This site asks a binder to cover a patch of nonpolar and aromatic side chains while accommodating the positively charged arginines and lysines around it. The surface spans a helix, a strand and neighbouring loops, so shape, charge and backbone hydrogen bonding all have to be reconciled. The target is a VWA-like domain-containing protein from Bacillales, and the binder is a 66-residue minibinder. All structures and outcomes here are computed predictions, untested by experiment.

Target sequence: MRWQRALLALLKERKDQSIALAIDTSNRPSRPVLIQNIIKLFEKLRPDTLLVQADFKIRDVSPVGIATLKYFKHGKSSYTEVLEWAAAQKIDTLFYITDVTGYFYEELEVNYEVFWLVPDDYMPRVPFGKLIRVA

Starting binder sequence: QAERMKRIAEAIAPAHFLRVREVELERAYGPKNPYYEFLLRLEDGRTYFLAVQGRDYFLAEYDYDQ

Structure prediction before any mutation:
């Protein structure tokens, strides 16, 4: 409810921007139906959104409406490849579904907006971007 | 109760073209907001994770060997 209104507002404000949705698939989600509802919101509002699935590397990039999800068990996550991919694609705003326990390469320069969509009840700290609690 | 919940999983799997050999109910919560987690073991050896809450569900392949 509250997170749906927040995401709706962010997407409406950025209707003319290039956006992408990333998802940390390094381990099975604690809130899987919540994640599905986030994906459905992007599919409804911006059906051309690319969904990037990544653990410690990019595993898949496909339109959000046709993506098939695959998760792993190992829990090893790094944000570097997705963040570099988004820069190369000239993404204006990246939304990233993760618990923010992955690796941040400290020398990585990020010159676009990042929204961390955290499907948990806590608010971790991030070195850049803005957190949205989606719980 | 468990058999009814397994029938829900069996209804969802064919819509996604999954040939399921075995349905395992892994977790169940309720009664106020019933929530179920299944492992779907396919005929080809793959495993899927299915979570169901009301009319909503989450379905993903799950590679728990890595």

In the starting model, the binder's fourth strand pairs with the backbone of target Leu69 and Tyr71, while its sheet faces target Arg28 and Pro32. Each step makes one or two swaps in the reference, meaning the best design so far, and is compared with it. Target residues are always labelled as such; all others belong to the binder.

## Step 1: positions 60 and 64

For predicted binding, swapping Ala60 to Ile and Tyr64 to Gln is strongly detrimental. In the reference, Ala60 on the fourth strand sits against target Leu69 and Tyr71, and Tyr64 in the tail rests on target Lys73. The variant cannot be placed reliably on the target. Isoleucine may crowd the paired strands, though the two effects are not separated. Neither swap is kept.

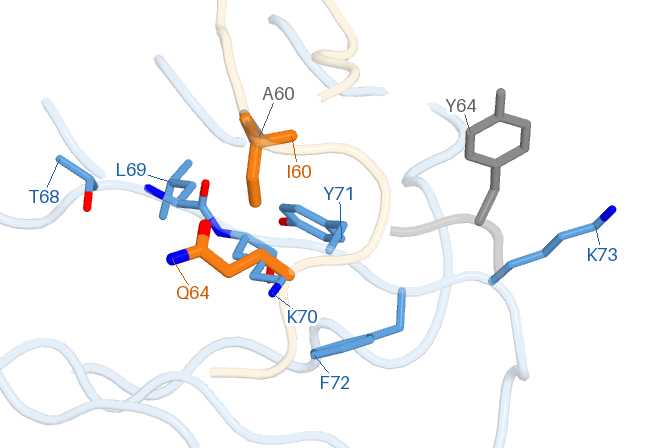
Ala60 to Ile and Tyr64 to Gln, laid onto the earlier pose, with old side chains gray, new ones orange and target Thr68 through Lys73 blue. Each close-up shows one of several predicted models, with close polar atoms joined by dashes; the text counts only contacts that most of the models share.

## Step 2: position 64

With Tyr64 to Glu in place, the binder is predicted to bind better. Glutamate only grazes target Lys73, where tyrosine lay against it, but neighbouring Asp63 gains a backbone hydrogen bond to that lysine. No salt bridge appears for Glu64, so the benefit may come from letting the tail's backbone settle against the target. This variant becomes the reference.

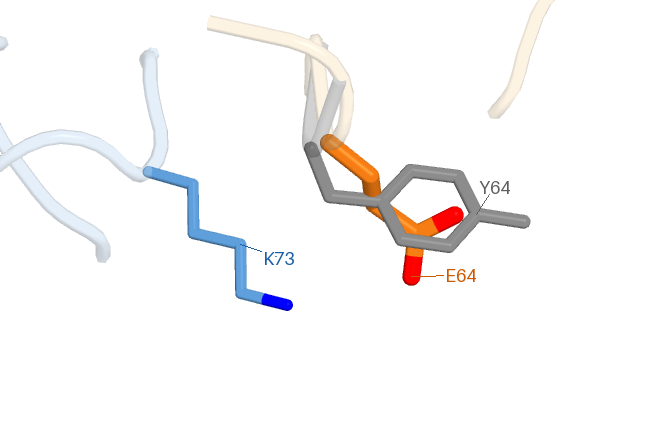
Tyr64 to Glu beside target Lys73.

## Step 3: positions 51 and 61

Once Ala51 to Val and Glu61 to Pro are introduced, the binder is expected to bind far more loosely. Ala51, on the third strand, meets target Pro32. Glu61 pairs with the backbone of target Leu69 and Tyr71 and forms a salt bridge with target Lys70. No dependable complex emerges for the variant. Proline lacks the amide hydrogen used in strand pairing, and valine adds bulk, so either could be responsible. The reference stands.

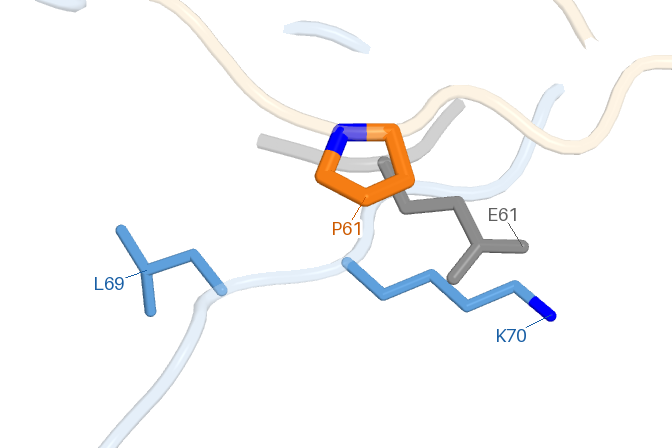
Glu61 to Pro with target Leu69 and Lys70.

## Step 4: positions 58 and 66

Predicted affinity for the variant with Phe58 to Ile and Gln66 to Ser goes down sharply. From the fourth strand, Phe58 spans target Pro29, Pro32, Ile35, Gln36, Leu69 and Tyr71; the shorter, branched isoleucine reaches only target Pro32 and Gln36. At the binder's end, serine still touches target Phe72 but loses the backbone bonds to target Lys73 and His74. The binder shifts and the Glu61 salt bridge breaks. Both swaps may contribute, and both are dropped.

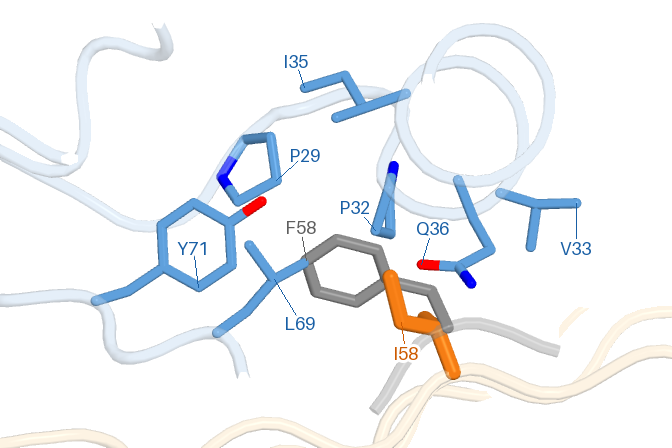
Phe58 to Ile among target Pro29, Pro32, Val33, Ile35, Gln36, Leu69 and Tyr71.

## Step 5: position 62

With Tyr62 to Ser, modelled binding weakens greatly. This fourth-strand tyrosine lies against target Arg28, Tyr71, Phe72 and Lys73, whereas serine merely brushes target Phe56 in a shifted complex. Phe58 loses target Ile35, and Glu61 and Asp63 lose their salt bridges to target Lys70. Such widespread change from a single swap suggests that the broad ring holds the strand in position. Tyr62 stays.

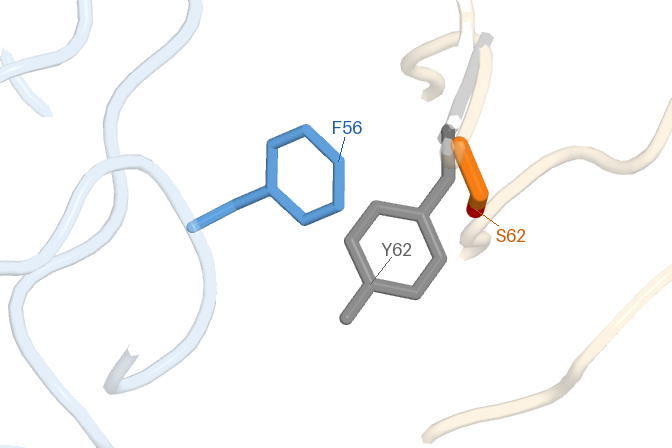
Tyr62 to Ser near target Phe56, with the old binder laid onto the new pose.

## Step 6: positions 57 and 62

With Tyr57 to Leu and Tyr62 to Asp, the predicted interaction suffers. Position 57 gives up a marginal contact with target Gln36. The binder docks differently, with Asp62 against target Phe56 and forming salt bridges to target Lys57 and Arg59. These new charge pairs apparently do not make up for the original arrangement around the tyrosine ring. The reference is unchanged.

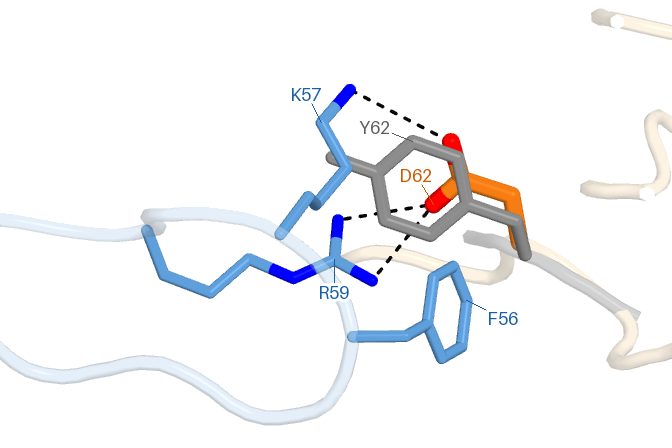
Tyr62 to Asp with target Phe56, Lys57 and Arg59, the old binder laid onto the new pose.

## Step 7: positions 60 and 66

Swapping Ala60 to Val and Gln66 to Trp is detrimental to computed binding. Valine keeps alanine's partners, target Leu69 and Tyr71, but tryptophan finds no stable contact, giving up the hold on target Phe72, Lys73 and His74. Glu61 also loses its salt bridge and its backbone bond to target Leu69. Gains elsewhere, including a Tyr57 hydrogen bond to target Gln36, seem insufficient to offset the frayed pairing. Neither swap goes forward.

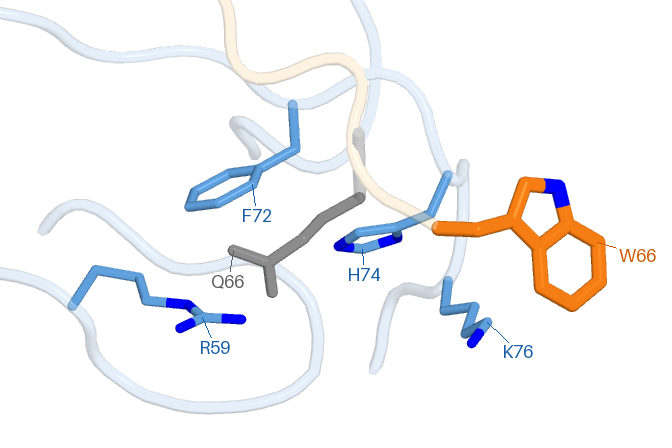
Gln66 to Trp with target Arg59, Phe72, His74 and Lys76.

## Step 8: positions 39 and 64

With Leu39 to Ala and Glu64 to His in place, the binder is predicted to bind worse. Leu39, on the second strand, skims target Arg28, and alanine falls short of it. Histidine touches target Lys73 as lightly as glutamate does, but the Asp63 backbone bond to that lysine disappears. That loss may outweigh new contacts from Tyr35 to target Val33 and Phe49 to target Pro29, though it cannot be assigned to either swap. Both are set aside.

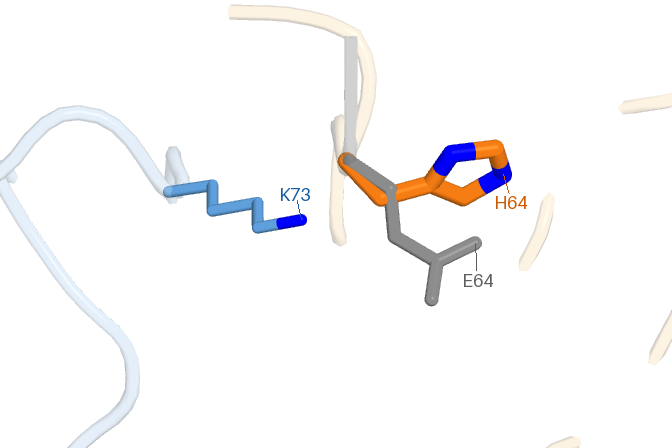
Glu64 to His beside target Lys73.

## Step 9: positions 17 and 58

Once Phe17 to Gly and Phe58 to Met are introduced, the binder is expected to bind more tightly. Position 17 lies in a loop with no lasting target contact before or after. Methionine retains all of phenylalanine's partners except target Pro29, and Asp56 gains a hydrogen bond to target Asn37. A flexible, unbranched side chain may fit well between the target's helix and strand, although glycine could also help indirectly. Both swaps enter the reference.

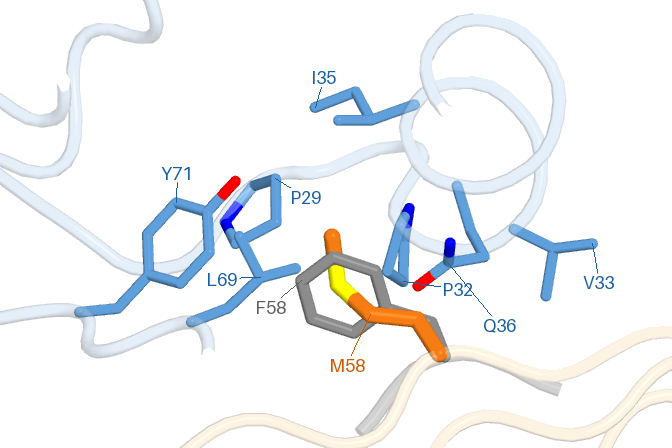
Phe58 to Met among target Pro29, Pro32, Val33, Ile35, Gln36, Leu69 and Tyr71.

## Step 10: positions 49 and 60

Predicted affinity for the variant with Phe49 to Asp and Ala60 to Thr falls steeply. Phe49, on the third strand, covers target Arg28 and Pro32, while Ala60 meets target Leu69 and Tyr71. The variant has no trustworthy placement, so its contacts are unknown. Both swaps put polar groups where nonpolar ones were packed, which probably makes shedding water costly. Neither is retained.

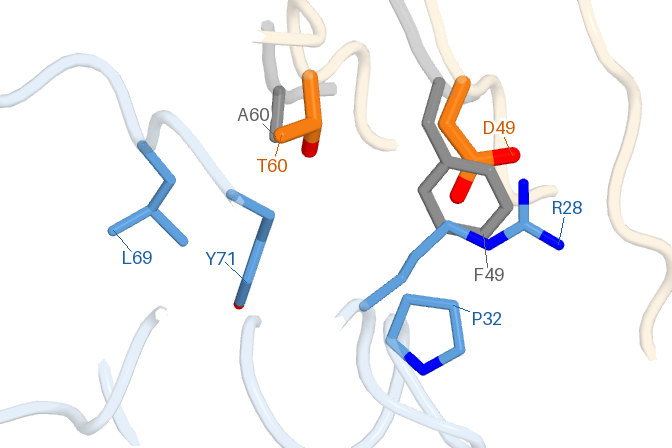
Phe49 to Asp and Ala60 to Thr with target Arg28, Pro32, Leu69 and Tyr71.

## Step 11: position 39

With Leu39 to Met, modelled binding holds roughly steady. Both side chains make only glancing contact with target Arg28, consistent with a peripheral position that accepts another nonpolar residue of similar size. The reference keeps leucine.

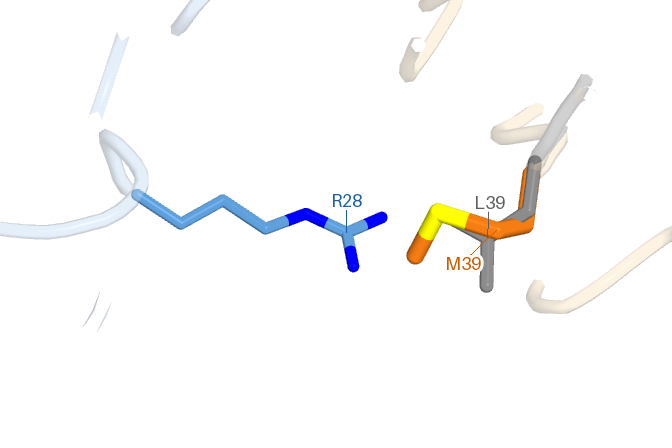
Leu39 to Met beside target Arg28.

## Step 12: position 61

With Glu61 to Pro alone, the predicted interaction suffers badly. Proline keeps contact with target Lys70 and backbone bonding to target Tyr71, but loses the salt bridge and the backbone bond to target Leu69, as its lack of charge and amide hydrogen would suggest. Met58 slips off target Ile35 and Leu69 toward target Val33, and Asp56 loses target Asn37. Proline could therefore explain step 3 without any harm from Val51. Glu61 stays.

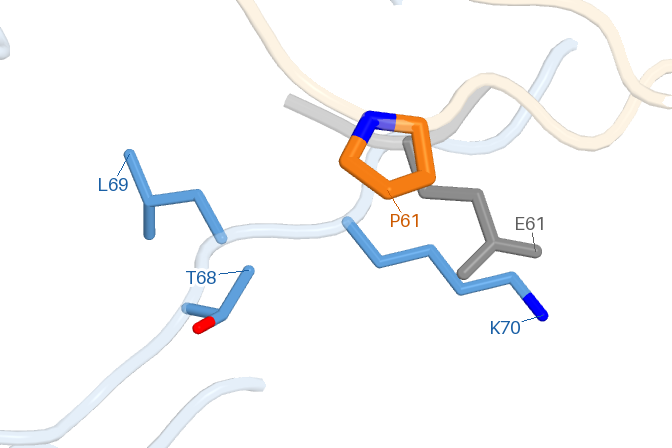
Glu61 to Pro with target Thr68, Leu69 and Lys70.

## Step 13: positions 39 and 49

For predicted binding, Leu39 to Ala with Phe49 to Tyr is detrimental. Tyrosine preserves the ring's contacts with target Arg28 and Pro32, while alanine again loses its light touch on target Arg28. Further away, Met58 loses target Ile35, and Asp63 loses its salt bridge to target Lys70 and backbone bond to target Lys73. Ala39 is shared with step 8, making it a suspect, but the added hydroxyl is not cleared. The reference stands.

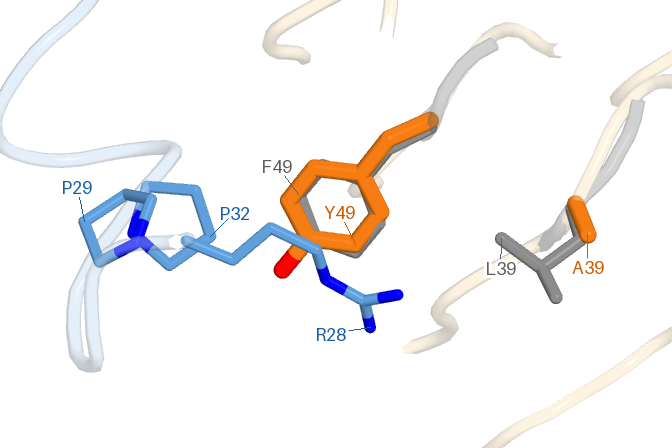
Phe49 to Tyr and Leu39 to Ala with target Arg28, Pro29 and Pro32.

## Step 14: positions 61 and 62

With Glu61 to Leu and Tyr62 to Gln in place, the binder is predicted to bind far worse. It adopts another orientation, in which Leu61 grazes target Phe56 and Gln62 rests on target Lys57. The strand pairing at 61 and the ring contacts at 62 are gone. This resembles the other Tyr62 replacements, though leucine may add to the damage. Both swaps are dropped.

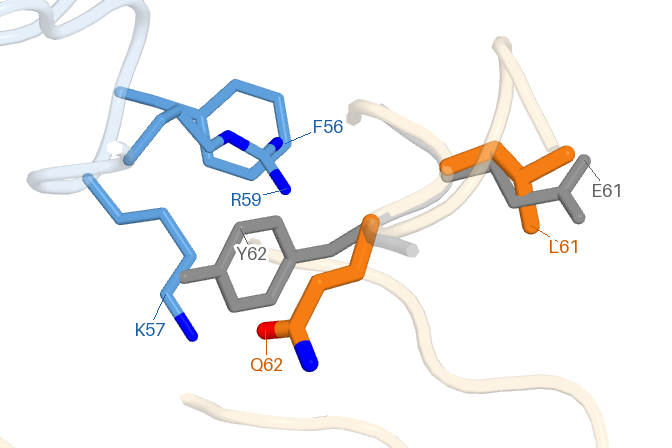
Tyr62 to Gln and Glu61 to Leu with target Phe56, Lys57 and Arg59, the old binder laid onto the new pose.

## Step 15: positions 39 and 59

Once Leu39 to Gln and Leu59 to Tyr are introduced, the binder is expected to bind more loosely. The leucines lightly touch target Arg28 and Leu69 respectively, and neither replacement holds a contact. Asp56 gains target Val33, but Met58 loses target Ile35 and Leu69, and Asp63 loses its backbone bond to target Lys73. One or both leucines may help shape the binder's sheet, and both remain.

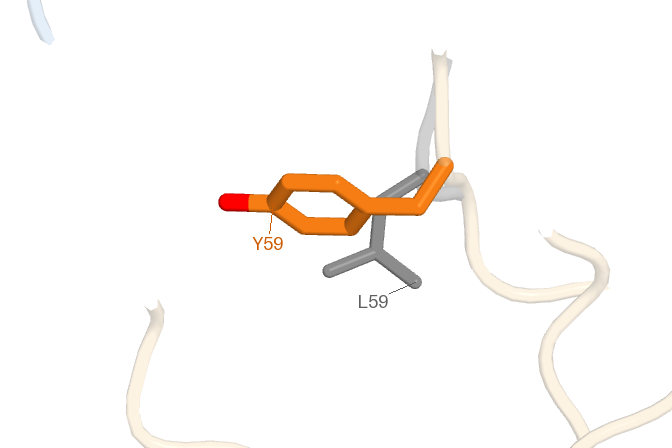
Leu59 to Tyr, with no target residue near enough to draw.

## Step 16: positions 14 and 35

Predicted affinity for the variant with Pro14 to Arg and Tyr35 to Val goes up. Position 14, in the first helix, has no stable target contact in either form. On the second strand, Tyr35 skims target Pro32 and Val33, and valine skims only the latter. These contacts do not explain the gain. Arginine suits helices better than proline, and valine favors strands, so the fold itself may benefit. Both swaps join the reference.

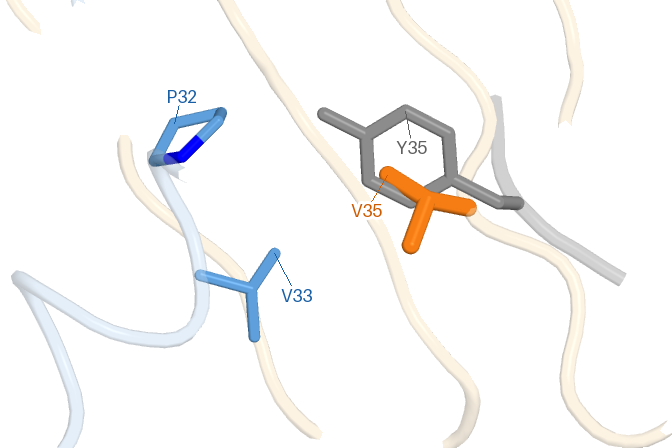
Tyr35 to Val near target Pro32 and Val33.

## Step 17: positions 26 and 57

With Glu26 to Arg and Tyr57 to Phe, modelled binding weakens severely. Glu26, on the first strand, forms a salt bridge with target Arg28, whereas Tyr57 only brushes target Gln36. The variant yields no reliable complex. Turning attraction into repulsion is a likelier cause than removing a peripheral hydroxyl, although neither is tested alone. The reference is unchanged.

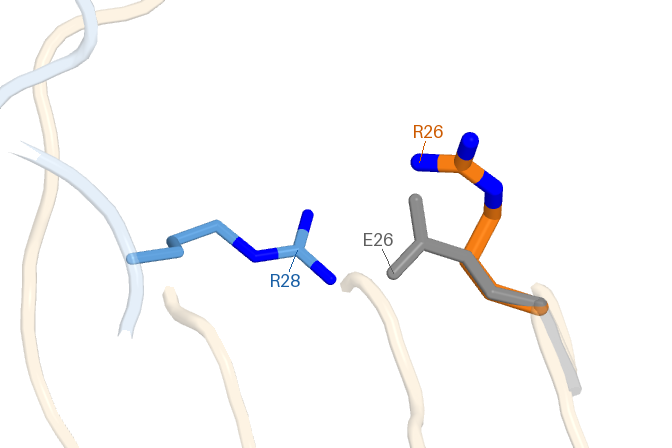
Glu26 to Arg beside target Arg28, with the variant laid onto the earlier pose.

## Step 18: positions 26 and 58

With Glu26 to Gln and Met58 to Arg, the predicted interaction suffers heavily. The variant cannot be docked with confidence. Glutamine removes the charge that pairs with target Arg28, and arginine would bring a charge into the largely nonpolar patch around target Pro32, Ile35 and Leu69. Either could be costly, and neither is kept.

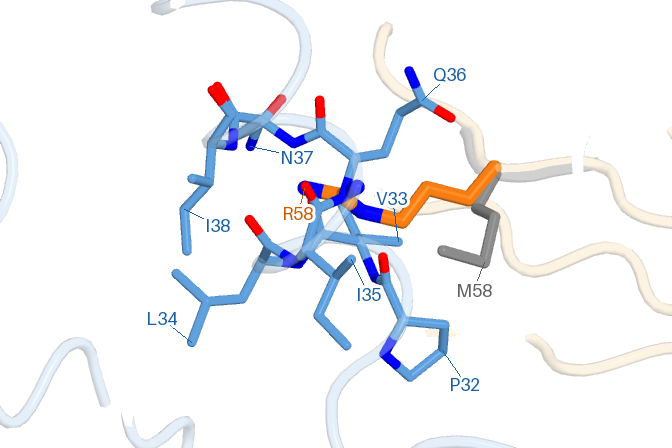
Met58 to Arg with target Pro32 through Ile38, the variant laid onto the earlier pose.

## Step 19: position 64

For predicted binding, Glu64 to Gln is about neutral. Glutamine lies more fully against target Lys73, Phe49 trades target Pro32 for target Pro29 and Tyr71, and Gln66 loses its backbone bond to target His74. Negative charge thus seems unnecessary at 64, and the gain in step 2 may owe more to removing tyrosine. The reference keeps Glu64.

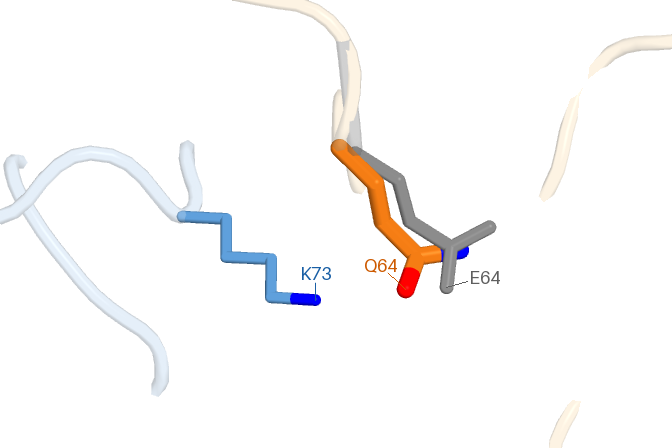
Glu64 to Gln beside target Lys73.

## The resulting design and the target's preferences

The best design is the step 16 variant, with far better predicted binding than the start. It carries Pro14 to Arg, Phe17 to Gly, Tyr35 to Val, Phe58 to Met and Tyr64 to Glu, and its interface is modelled with confidence.

Final binder sequence: QAERMKRIAEAIARAHGLRVREVELERAYGPKNPVYEFLLRLEDGRTYFLAVQGRDYMLAEYDEDQ

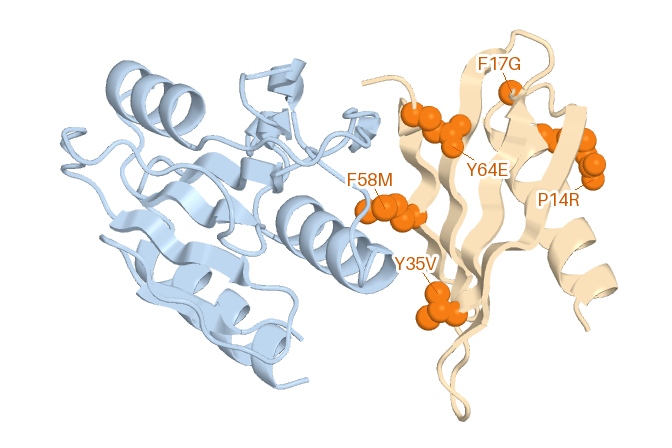
The whole final complex, with the target pale blue, the binder pale orange and side chains that differ from the start as orange spheres.

The predictions favor a binder that extends the target's strand, with the backbones of Glu61, Asp63 and Gln66 bonding along target Leu69, Tyr71, Lys73 and His74. On that framework they favor a long nonpolar side chain such as methionine at 58, a small alanine at 60 and the tyrosine ring at 62. Phe49 and Ala51 cover target Pro32. Acidic residues meet the surrounding positive charges: Glu26 and Glu37 at target Arg28, Asp56 at target Lys40 and Asp63 at target Lys70. There is room for leucine or methionine at 39, and glutamate or glutamine at 64.

The clearest things to avoid, each supported by a single swap, are proline at 61 and cutting Tyr62 down to a small polar residue. Paired swaps give less certain warnings against branched side chains at 60, isoleucine or arginine at 58, aspartate at 49, small or polar residues at 39, and replacing Glu26 or Gln66. The predicted gains all leave the central strand pairing, Tyr62 and the acidic partners of target Arg28 in place.